Substitutions in an antibody Fv against the iron-sulfur cluster assembly protein CyaY

Target, CyaY from Albidiferax ferrireducens: MNDLEFMDRAENLLKAVETSCDRINDQTLADIDSQRVGSMVTLVFSNKSQIVINLQKPLHEIWLAAKSGGYHYKFDNKQWLDTKGQGEFFANLSRCASEQAGCPLVLNS

Starting Fv: VH: QVQLVQSGAEVKKPGASVKVSCKAFGYILKSAKFHWVRQAPGQGLEWVGWIRLGDGKTKYAQKFQGRVTMTRDTSISTAYMELSRLRSDDTAVYYCARGGVQDNNKLKVVWGQGTMVTVSS VL: DIQMTQSPSSVSASVGDRVTIACRASQDISSKLNWYQQRPGKAPQLLIYAASSLASGVPSRFSGSGSGTDFTLTINSLQPEDFATYYCQQHYSFPLTFGGGTKLEIK

Predicted starting complex, target first:
Amino acid sequence: MNDLEFMDRAENLLKAVETSCDRINDQTLADIDSQRVGSMVTLVFSNKSQIVINLQKPLHEIWLAAKSGGYHYKFDNKQWLDTKGQGEFFANLSRCASEQAGCPLVLNS
Amino acid sequence: QVQLVQSGAEVKKPGASVKVSCKAFGYILKSAKFHWVRQAPGQGLEWVGWIRLGDGKTKYAQKFQGRVTMTRDTSISTAYMELSRLRSDDTAVYYCARGGVQDNNKLKVVWGQGTMVTVSS
Amino acid sequence: DIQMTQSPSSVSASVGDRVTIACRASQDISSKLNWYQQRPGKAPQLLIYAASSLASGVPSRFSGSGSGTDFTLTINSLQPEDFATYYCQQHYSFPLTFGGGTKLEIK
């Protein structure tokens, strides 16, 4: 994967996160503030906890920082997978967001 | 701690309009939605719609489309619901409510005290 | 619109009793079902969210179960403060809709 392909796929991931938050806000009782600054998305929950998602271009990785810990993802031709084998990005993001929102949430591509 | 305080009771004649306010205190996300729910005397709960504080986006139940207008003033953290062309069957307590609030990592819904609107000839 | 049907519409019970209240959705709502308690003259309060999760400050004698279309609220060992009206409410799609309520009265 070259840098242009990485940036394109990563941008699509960040947009999907923002779109998922909009859907959650429009369709559920949960509220998530999302804020985009360049290549970083920050989610803020009503308990003031955060999830930060940013790009690590030199590594071609997506980094997720949540209350439960830090996670790193690489694209495998199909999806973004945890570099330590701990699953798919949106599944893990959904778990972290659900914990921090206090209710079951789904974020997806 | 989040609290919602509503404006006082109103008595109106058929054909008039009423505007109810809901002022929020405490920490409020920009994505927060203020729901309006009404309850006629001796009856169940009926959802009217919501307004989002940060961008003013609204969603109304179809029954109220064309008669309800929700607005907000972010500088004083206040949501408003205006219902026009009032009829006697609009007599109800009108509640504002806010979901998405957490306490000890469990969901909580915060309600205003309710505003009685009486529509009578 | 998704219709929510509660049964029974009222129930008489004594302190210490176990009570169950049923709620049925007109279509599959997954687990997107809340239960509220409303005491006379008061605003409703959230008891159960996501069909089975207890809301903040709710005693463990309350429990919720079900998914899809059929849901149950159970109150074990009724206390004097539990005599109220109970509503289910779906949040699967707008408009949000409530059941007709179940009034729990002291025997």
């Amino acid at each position: 994967m070259n840098d242009l392909e990485f940036m394109d796929r990563a941008e699509n991931l960040l947009k999907a996160v923002e779109t998922s938050c909009d859907r959650i806000n429009d369709q559920t009782l949960a509220d998530i503030d999302s804020q985009r600054v360049g290549s970083m998305v920050t989610l803020v929950f009503s308990n003031k906890s955060q999830i930060v998602i940013n790009l690590q271009k030199p590594l071609h990785e997506i980094w997720l920082a949540a209350k439960s810990g830090g996670y790193h993802y690489k694209f495998d031709n199909k999806q973004w997978l945890d570099t330590k084998g701990q699953g798919e990005f949106f599944a893990n993001l959904s778990r972290c967001a659900s914990e921090q929102a206090g209710c079951p949430l789904v974020l997806n591509s | 701690q989040v609290q919602l305080v509503q404006s006082g009771a109103e008595v109106k004649k058929p054909g008039a309009s009423v505007k109810v306010s809901c002022k929020a205190f405490g920490y409020i996300l920009k994505s927060a939605k203020f729901h309006w729910v009404r309850q006629a005397p001796g009856q169940g709960l009926e959802w009217v719609g919501w307004i989002r504080l940060g961008d003013g986006k609204t969603k109304y139940a179809q029954k109220f489309q064309g008669r309800v207008t929700m607005t907000r003033d972010t500088s004083i953290s206040t949501a408003y619901m205006e219902l026009s062309r009032l009829r006697s069957d609009d007599t109800a307590v009108y509640y504002c409510a806010r979901g998405g609030v957490q306490d000890n990592n469990k969901l909580k819904v915060v309600w205003g005290q309710g505003t009685m609107v009486t529509v009578s000839s | 619109d998704i219709q929510m049907t509660q049964s029974p519409s009222s129930v008489s019970a004594s302190v210490g009793d176990r009570v169950t209240i049923a709620c049925r959705a007109s279509q599959d709502i997954s687990s997107k079902l809340n239960w509220y308690q409303q005491r006379p003259g008061k605003a409703p309060q959230l008891l159960i969210y996501a069909a089975s999760s207890l809301a903040s400050g709710v005693p463990s004698r309350f429990s919720g179960s079900g998914s899809g279309t059929d849901f149950t609220l159970t109150i074990n060992s009724l206390q004097p403060e539990d005599f109220a009206t109970y509503y289910c409410q779906q949040h699967y799609s707008f408009p949000l809709t409530f059941g007709g309520g179940t009034k729990l009265e002291i025997k």

The site on CyaY spans an acidic stretch from Asn25 to Asp33, with hydrophobic Leu29 in its middle, a turn around Ser46 and Asn47, and a helix end near Ala101. At the start, VH Lys33 and Arg98 form salt bridges with target Asp31, VH Arg52 and Lys57 pair with target Asp26, and CDR-H3 reaches the turn. Numbering is sequential along each chain. All structures and outcomes here are computed predictions, untested by experiment.

Variant 1 changes VH Lys30 to Arg and VH Gln102 to Ile, and computed binding holds about level with the start. VH Arg30 keeps the backbone hydrogen bond to target Asp33. VH Ile102 gives up glutamine's side-chain hydrogen bonds, but still lies against target Asn47 and Ala101 and reaches Ser46 through its backbone. Neither substitution is kept.

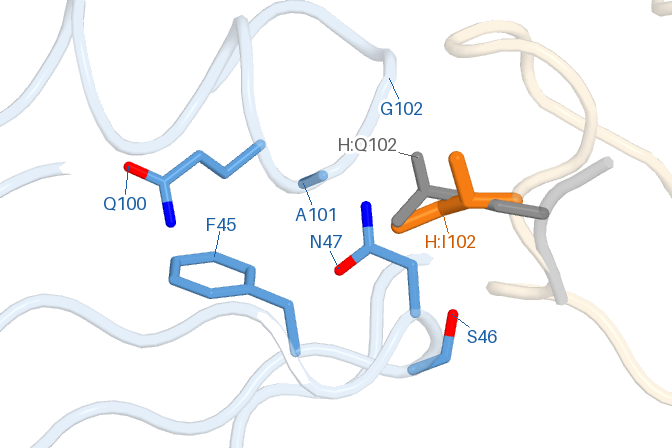
VH Gln102 to Ile near target Ser46, Asn47 and Ala101, with the old side chain gray, the new one orange and target residues blue. These views use one predicted model apiece and draw its polar contacts as dashes; the discussion ignores those that don't recur across predictions.

Variant 2, with VH Ile28 to Thr, Lys30 to Pro, Gly99 to Val and Gln102 to Ile, scores below the start. VH Val99 meets target Leu29, but VH Pro30 loses the hydrogen bond to target Asp33, and VH Leu29 slips off target Asp33 and Val44. Proline, which lacks a backbone NH, may unsettle this part of CDR-H1.

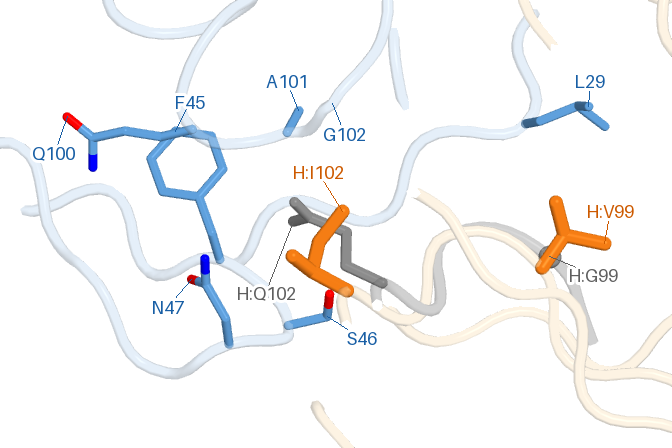
VH Gln102 to Ile and Gly99 to Val, with target Leu29, Ser46 and Asn47.

Variant 3 pairs VH Lys30 to Pro with VH Gln102 to Leu. Computed binding falls sharply. The old residues hydrogen-bond to target Asp33, Ser46, Gln100 and Ala101, so two parts of the interface may suffer together, but the new pose is too uncertain to tell.

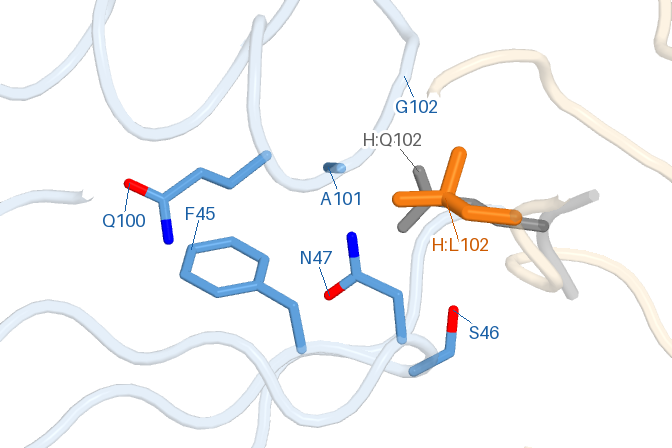
VH Gln102 to Leu, with target Ser46, Asn47 and Ala101.

Variant 4 carries VH Lys33 to Tyr, Trp50 to Lys and Arg52 to Tyr, plus VL Tyr49 to Gln, and is expected to be a much weaker binder. No reliable pose emerges. The tyrosines cannot replace the salt bridges to target Asp31 and Asp26, a plausible cost on this acidic surface.

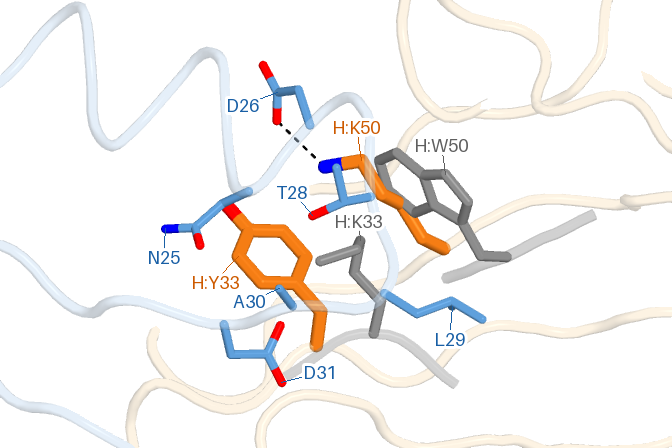
VH Lys33 to Tyr and Trp50 to Lys, with target Asn25, Asp26 and Asp31.

Variant 5 combines VH Leu29 to Tyr, Ser31 to Asn and Gln102 to Ser with VL Asn34 to Glu. It scores far below the start, and its placement is uncertain. Small VH Ser31 hydrogen-bonds to target Ile32 and Asp33, a fit asparagine may not reproduce, though any of these substitutions could be responsible.

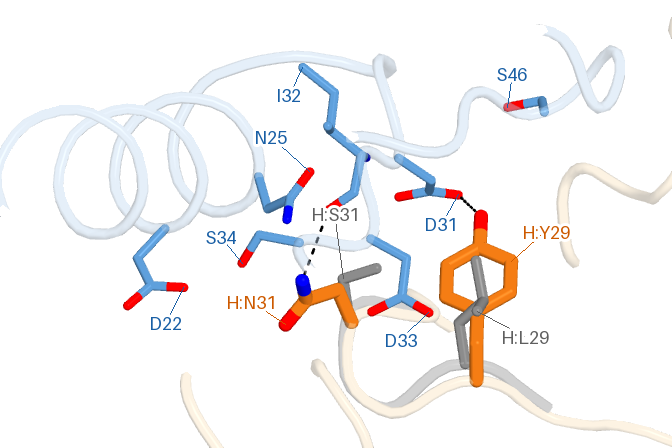
VH Leu29 to Tyr and Ser31 to Asn, with target Asp31, Ile32 and Asp33, the old binder overlaid on the new pose.

In variant 6, VH Leu29 to Tyr and Lys30 to His are together predicted to be very harmful. The tyrosine adds hydrogen bonds to the target backbone at Phe45, Ser46 and Lys48. However, VH Tyr27 leaves target Ser46 and Lys48, and VH His30 only grazes target Asp33. The new tyrosine may gain its bonds by displacing its neighbor.

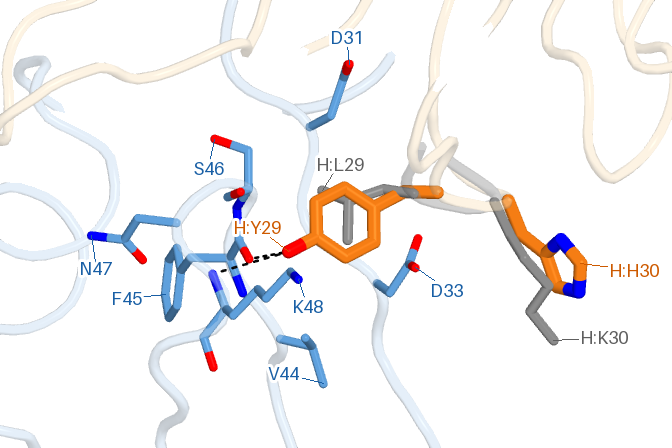
VH Leu29 to Tyr and Lys30 to His, with target Asp33, Phe45, Ser46 and Lys48.

Variant 7 makes VH Tyr27 to Thr, Lys57 to His and Gln102 to His, plus VL Asn34 to Leu, and computed binding goes down. VH Thr27 hydrogen-bonds to target Lys48, and VL Leu34 meets target Leu29. These gains apparently cannot offset losing a salt bridge to target Asp26 and all steady contact at VH 102.

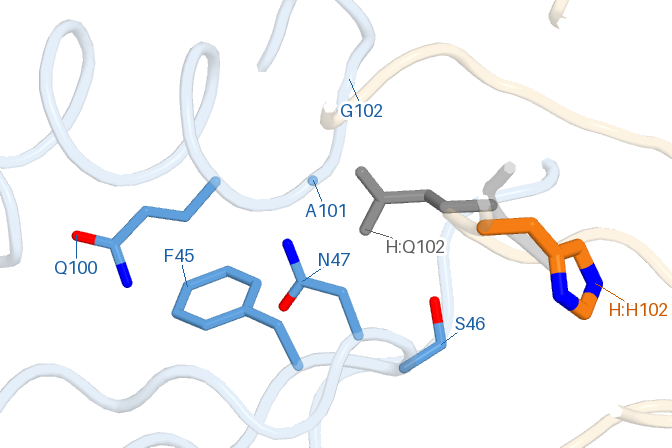
VH Gln102 to His, with target Ser46, Gln100 and Ala101.

Variant 8 changes VH Lys30 to Arg and VH Gly100 to Ile. Computed binding rises sharply, making this the running best. VH Ile100 trades glycine's backbone hydrogen bonds for packing against target Ser46, and VH Val101 engages target Ser46 and Asn47, although VH Arg98 loses its salt bridge. Since VH Arg30 keeps lysine's contact, a resettled CDR-H3 seems the likelier cause, but neither substitution is tested alone.

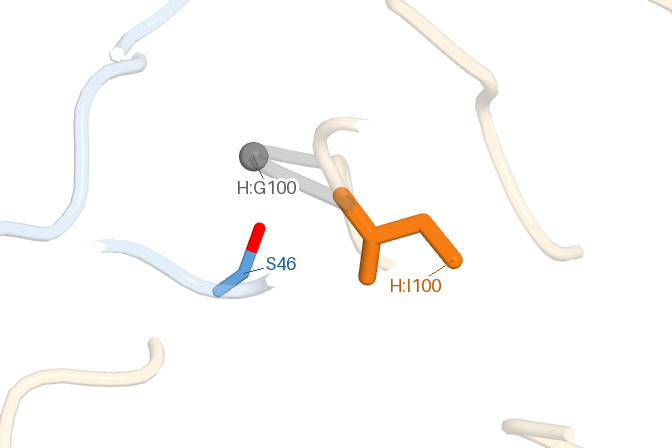
VH Gly100 to Ile beside target Ser46, the old binder overlaid on the new pose.

Variant 9 adds VH Gln102 to Ile, Asn104 to Ser and Leu107 to Pro, with VL Lys32 to Met, and scores far below variant 8. Its pose is unreliable. Apart from a backbone hydrogen bond from VH Gln102 to target Asn47, the replaced residues hardly contact CyaY, so contacts do not explain the drop.

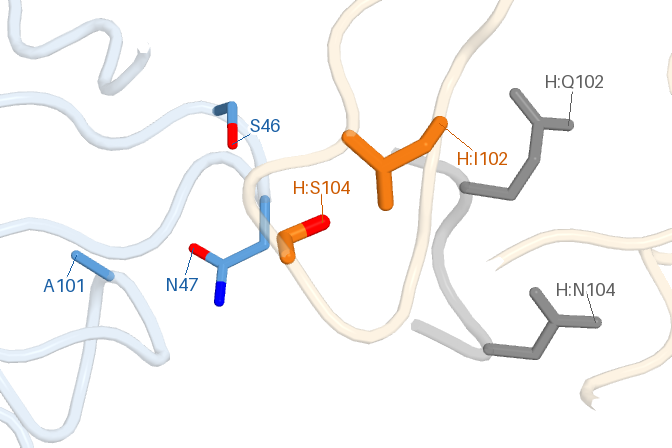
VH Asn104 to Ser and Gln102 to Ile, with target Ser46, Asn47 and Ala101, the old binder overlaid on the new pose.

Variant 10 brings VH Tyr27 to Glu, Arg30 to Asn, His35 to Ile and Val101 to Gln. A much weaker binder is expected, with no dependable pose. VH Tyr27 and Val101 both rest against the target's Ser46 to Lys48 turn, and polar replacements may forfeit that packing.

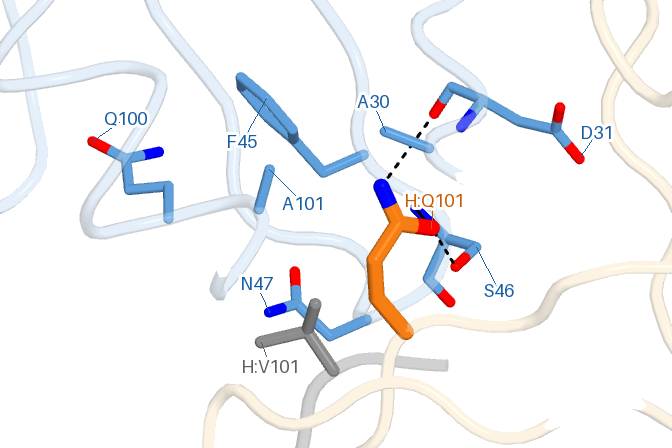
VH Val101 to Gln, with target Ser46, Asn47 and Ala101.

With VH Arg30 to His and VL Lys32 to Thr, variant 11 scores below the running best. The backbone hydrogen bond to target Asp33 survives, and VL Thr32 settles against target Pro104, so the contacts offer no clear reason. Removing two positive charges may weaken attraction to the acidic site.

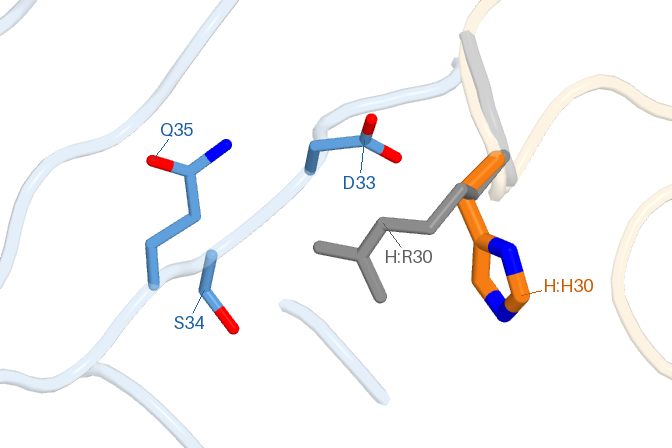
VH Arg30 to His, with target Asp33, Ser34 and Gln35.

Variant 12 joins VH Ser31 to Lys with VL Asn34 to Phe, Gln89 to Leu and His91 to Ile. Computed binding drops steeply, and the Fv cannot be placed with confidence. The serine hydroxyl facing target Ile32 and Asp33 is gone, and the VL surface around target Leu29 is reshaped. Either could matter.

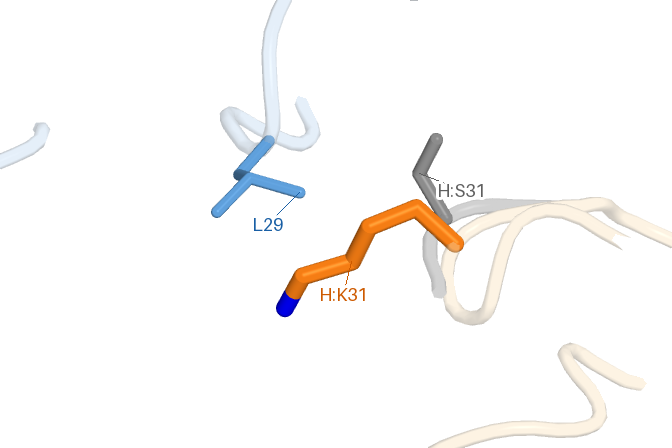
VH Ser31 to Lys, with target Leu29, the old binder overlaid on the new pose.

Variant 13 has VH Gln102 to Ile and Leu107 to Pro, with VL Lys32 to Met and Ser93 to Thr. It scores slightly above variant 8 and becomes the running best. VH Ile102 rests against target Asn47 and Ala101, partly replacing VH Val101. VH Pro107 meets target Gly102, and VH Arg98 regains target Asp31. Variant 9 shares three of these substitutions, so the gap between them points to keeping VH Asn104 or adding VL Thr93, though neither steadily contacts CyaY.

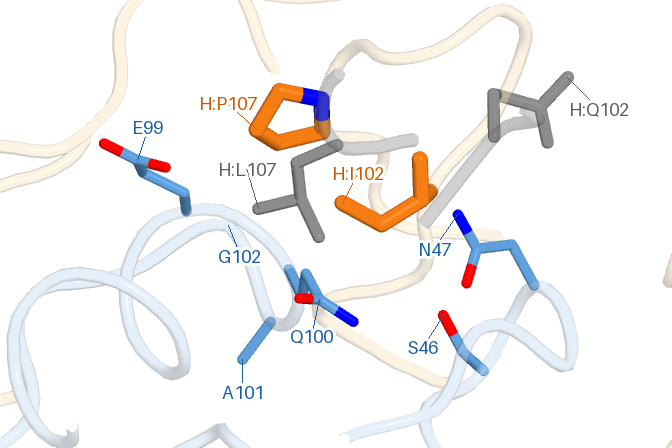
VH Gln102 to Ile and Leu107 to Pro, with target Asn47, Ala101 and Gly102.

In variant 14, VH Ile102 to Arg and Asn105 to Glu are predicted to be harmless but no help, and are not kept. The arginine gains a salt bridge to target Glu99, while VH 105 loses its hydrogen bond to target Lys67. The effects may cancel.

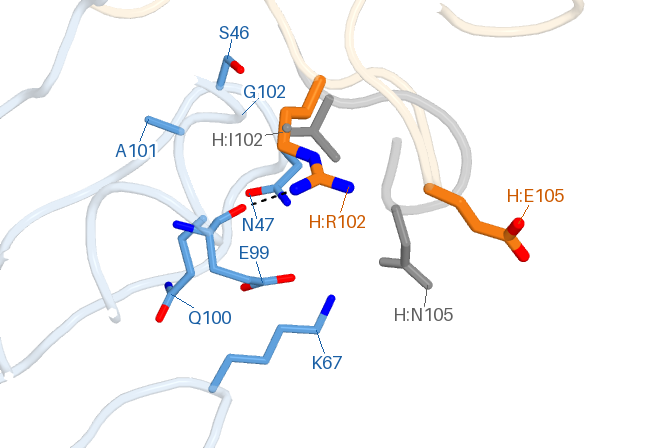
VH Ile102 to Arg and Asn105 to Glu, with target Asn47, Lys67 and Glu99.

Variant 15 changes VH Leu29 to Asn and Asn105 to Trp, and is expected to bind far more weakly. There is no trustworthy pose. The leucine lies across target Asp31, Asp33 and Val44 to Ser46, packing that asparagine probably cannot supply, and the bulky tryptophan may also interfere.

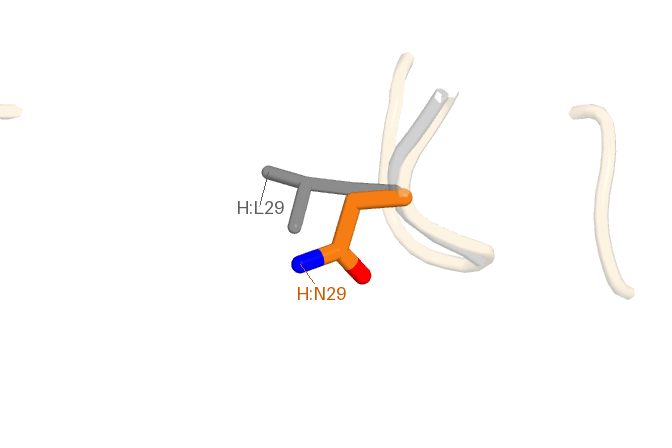
VH Leu29 to Asn, the old binder overlaid on the new pose.

Variant 16 makes VH Gly99 to Val and Val109 to Ser. Computed binding goes up, and both enter the running best. VH Val99 only brushes target Leu29 and Asp31, and VH Ser109 makes no lasting contact, so the benefit may come through loop shape. VH Ile100 shifts from target Leu29 to Ser46, and VH Ser31 engages target Asp33 more fully. VH Val99 also appears in the lower-scoring variant 2, so it cannot take the credit alone.

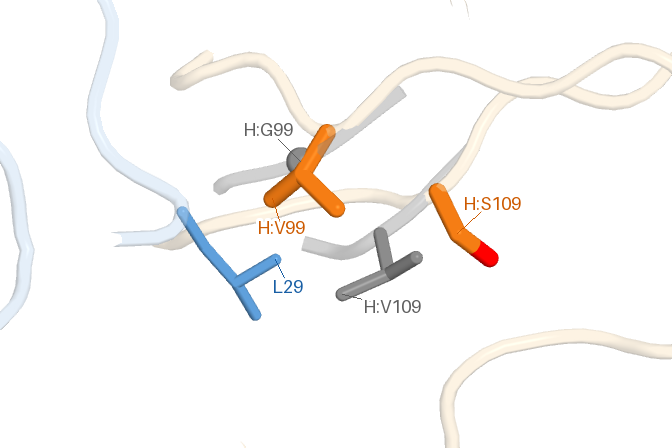
VH Gly99 to Val and Val109 to Ser, with target Leu29.

Variant 17, with VH Ala32 to Lys and VL Phe94 to Asn, scores far below the running best, and its pose is unresolved. It removes the ring resting on target Gln27 and Thr28, and the long lysine may crowd the hydrogen-bonding VH Ser31 and Lys33.

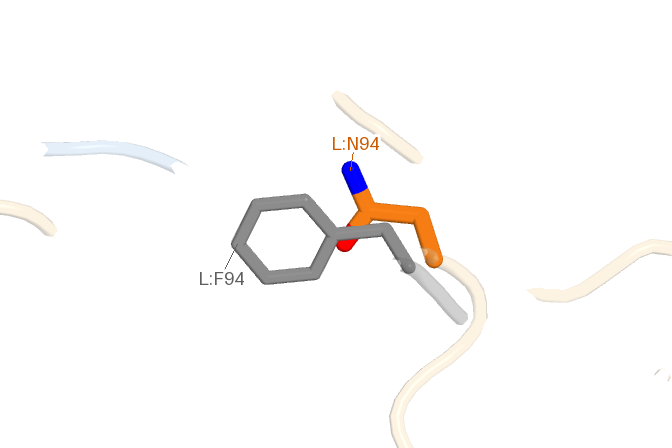
VL Phe94 to Asn, the old binder overlaid on the new pose.

The best design overall is variant 16, with a confident modelled interface and computed binding far above the start. It carries VH Arg30, Val99, Ile100, Ile102, Pro107 and Ser109, and VL Met32 and Thr93.

Final Fv: VH: QVQLVQSGAEVKKPGASVKVSCKAFGYILRSAKFHWVRQAPGQGLEWVGWIRLGDGKTKYAQKFQGRVTMTRDTSISTAYMELSRLRSDDTAVYYCARVIVIDNNKPKSVWGQGTMVTVSS VL: DIQMTQSPSSVSASVGDRVTIACRASQDISSMLNWYQQRPGKAPQLLIYAASSLASGVPSRFSGSGSGTDFTLTINSLQPEDFATYYCQQHYTFPLTFGGGTKLEIK

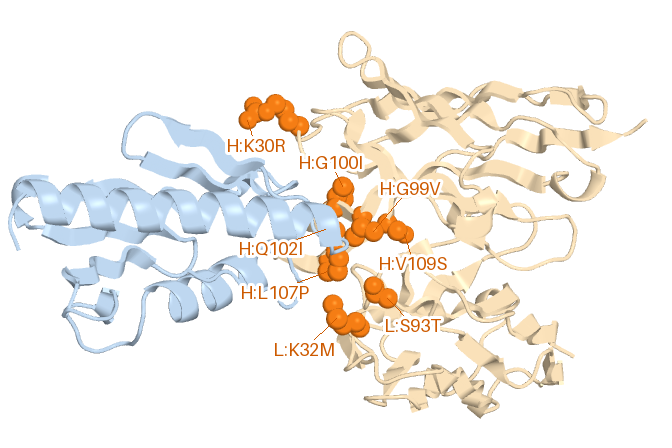
The final complex, with CyaY pale blue, the Fv pale orange and side chains that differ from the start as orange spheres.

Against this site, the predictions favor positive side chains facing the aspartates: VH Lys33 and Arg98 at target Asp31, and VH Arg52 and Lys57 at target Asp26. In CDR-H1 they favor aromatic VH Tyr27 and aliphatic VH Leu29 near target Ser46, with a basic residue at VH 30 and small, hydrogen-bonding VH Ser31 beside target Asp33. Branched hydrophobic residues at VH 100 to 102 suit the target's Ser46 and Asn47 turn, although VH 102 can also be polar. VL His91 and Leu96 cover target Leu29, and VL Phe94 covers target Gln27 and Thr28.

The predictions disfavor removing those salt bridges, putting tyrosine or asparagine at VH 29 or proline or histidine at VH 30, enlarging VH 31 or 32, and losing the ring at VL 94. Every variant changes several residues at once, so each single-position preference remains an inference.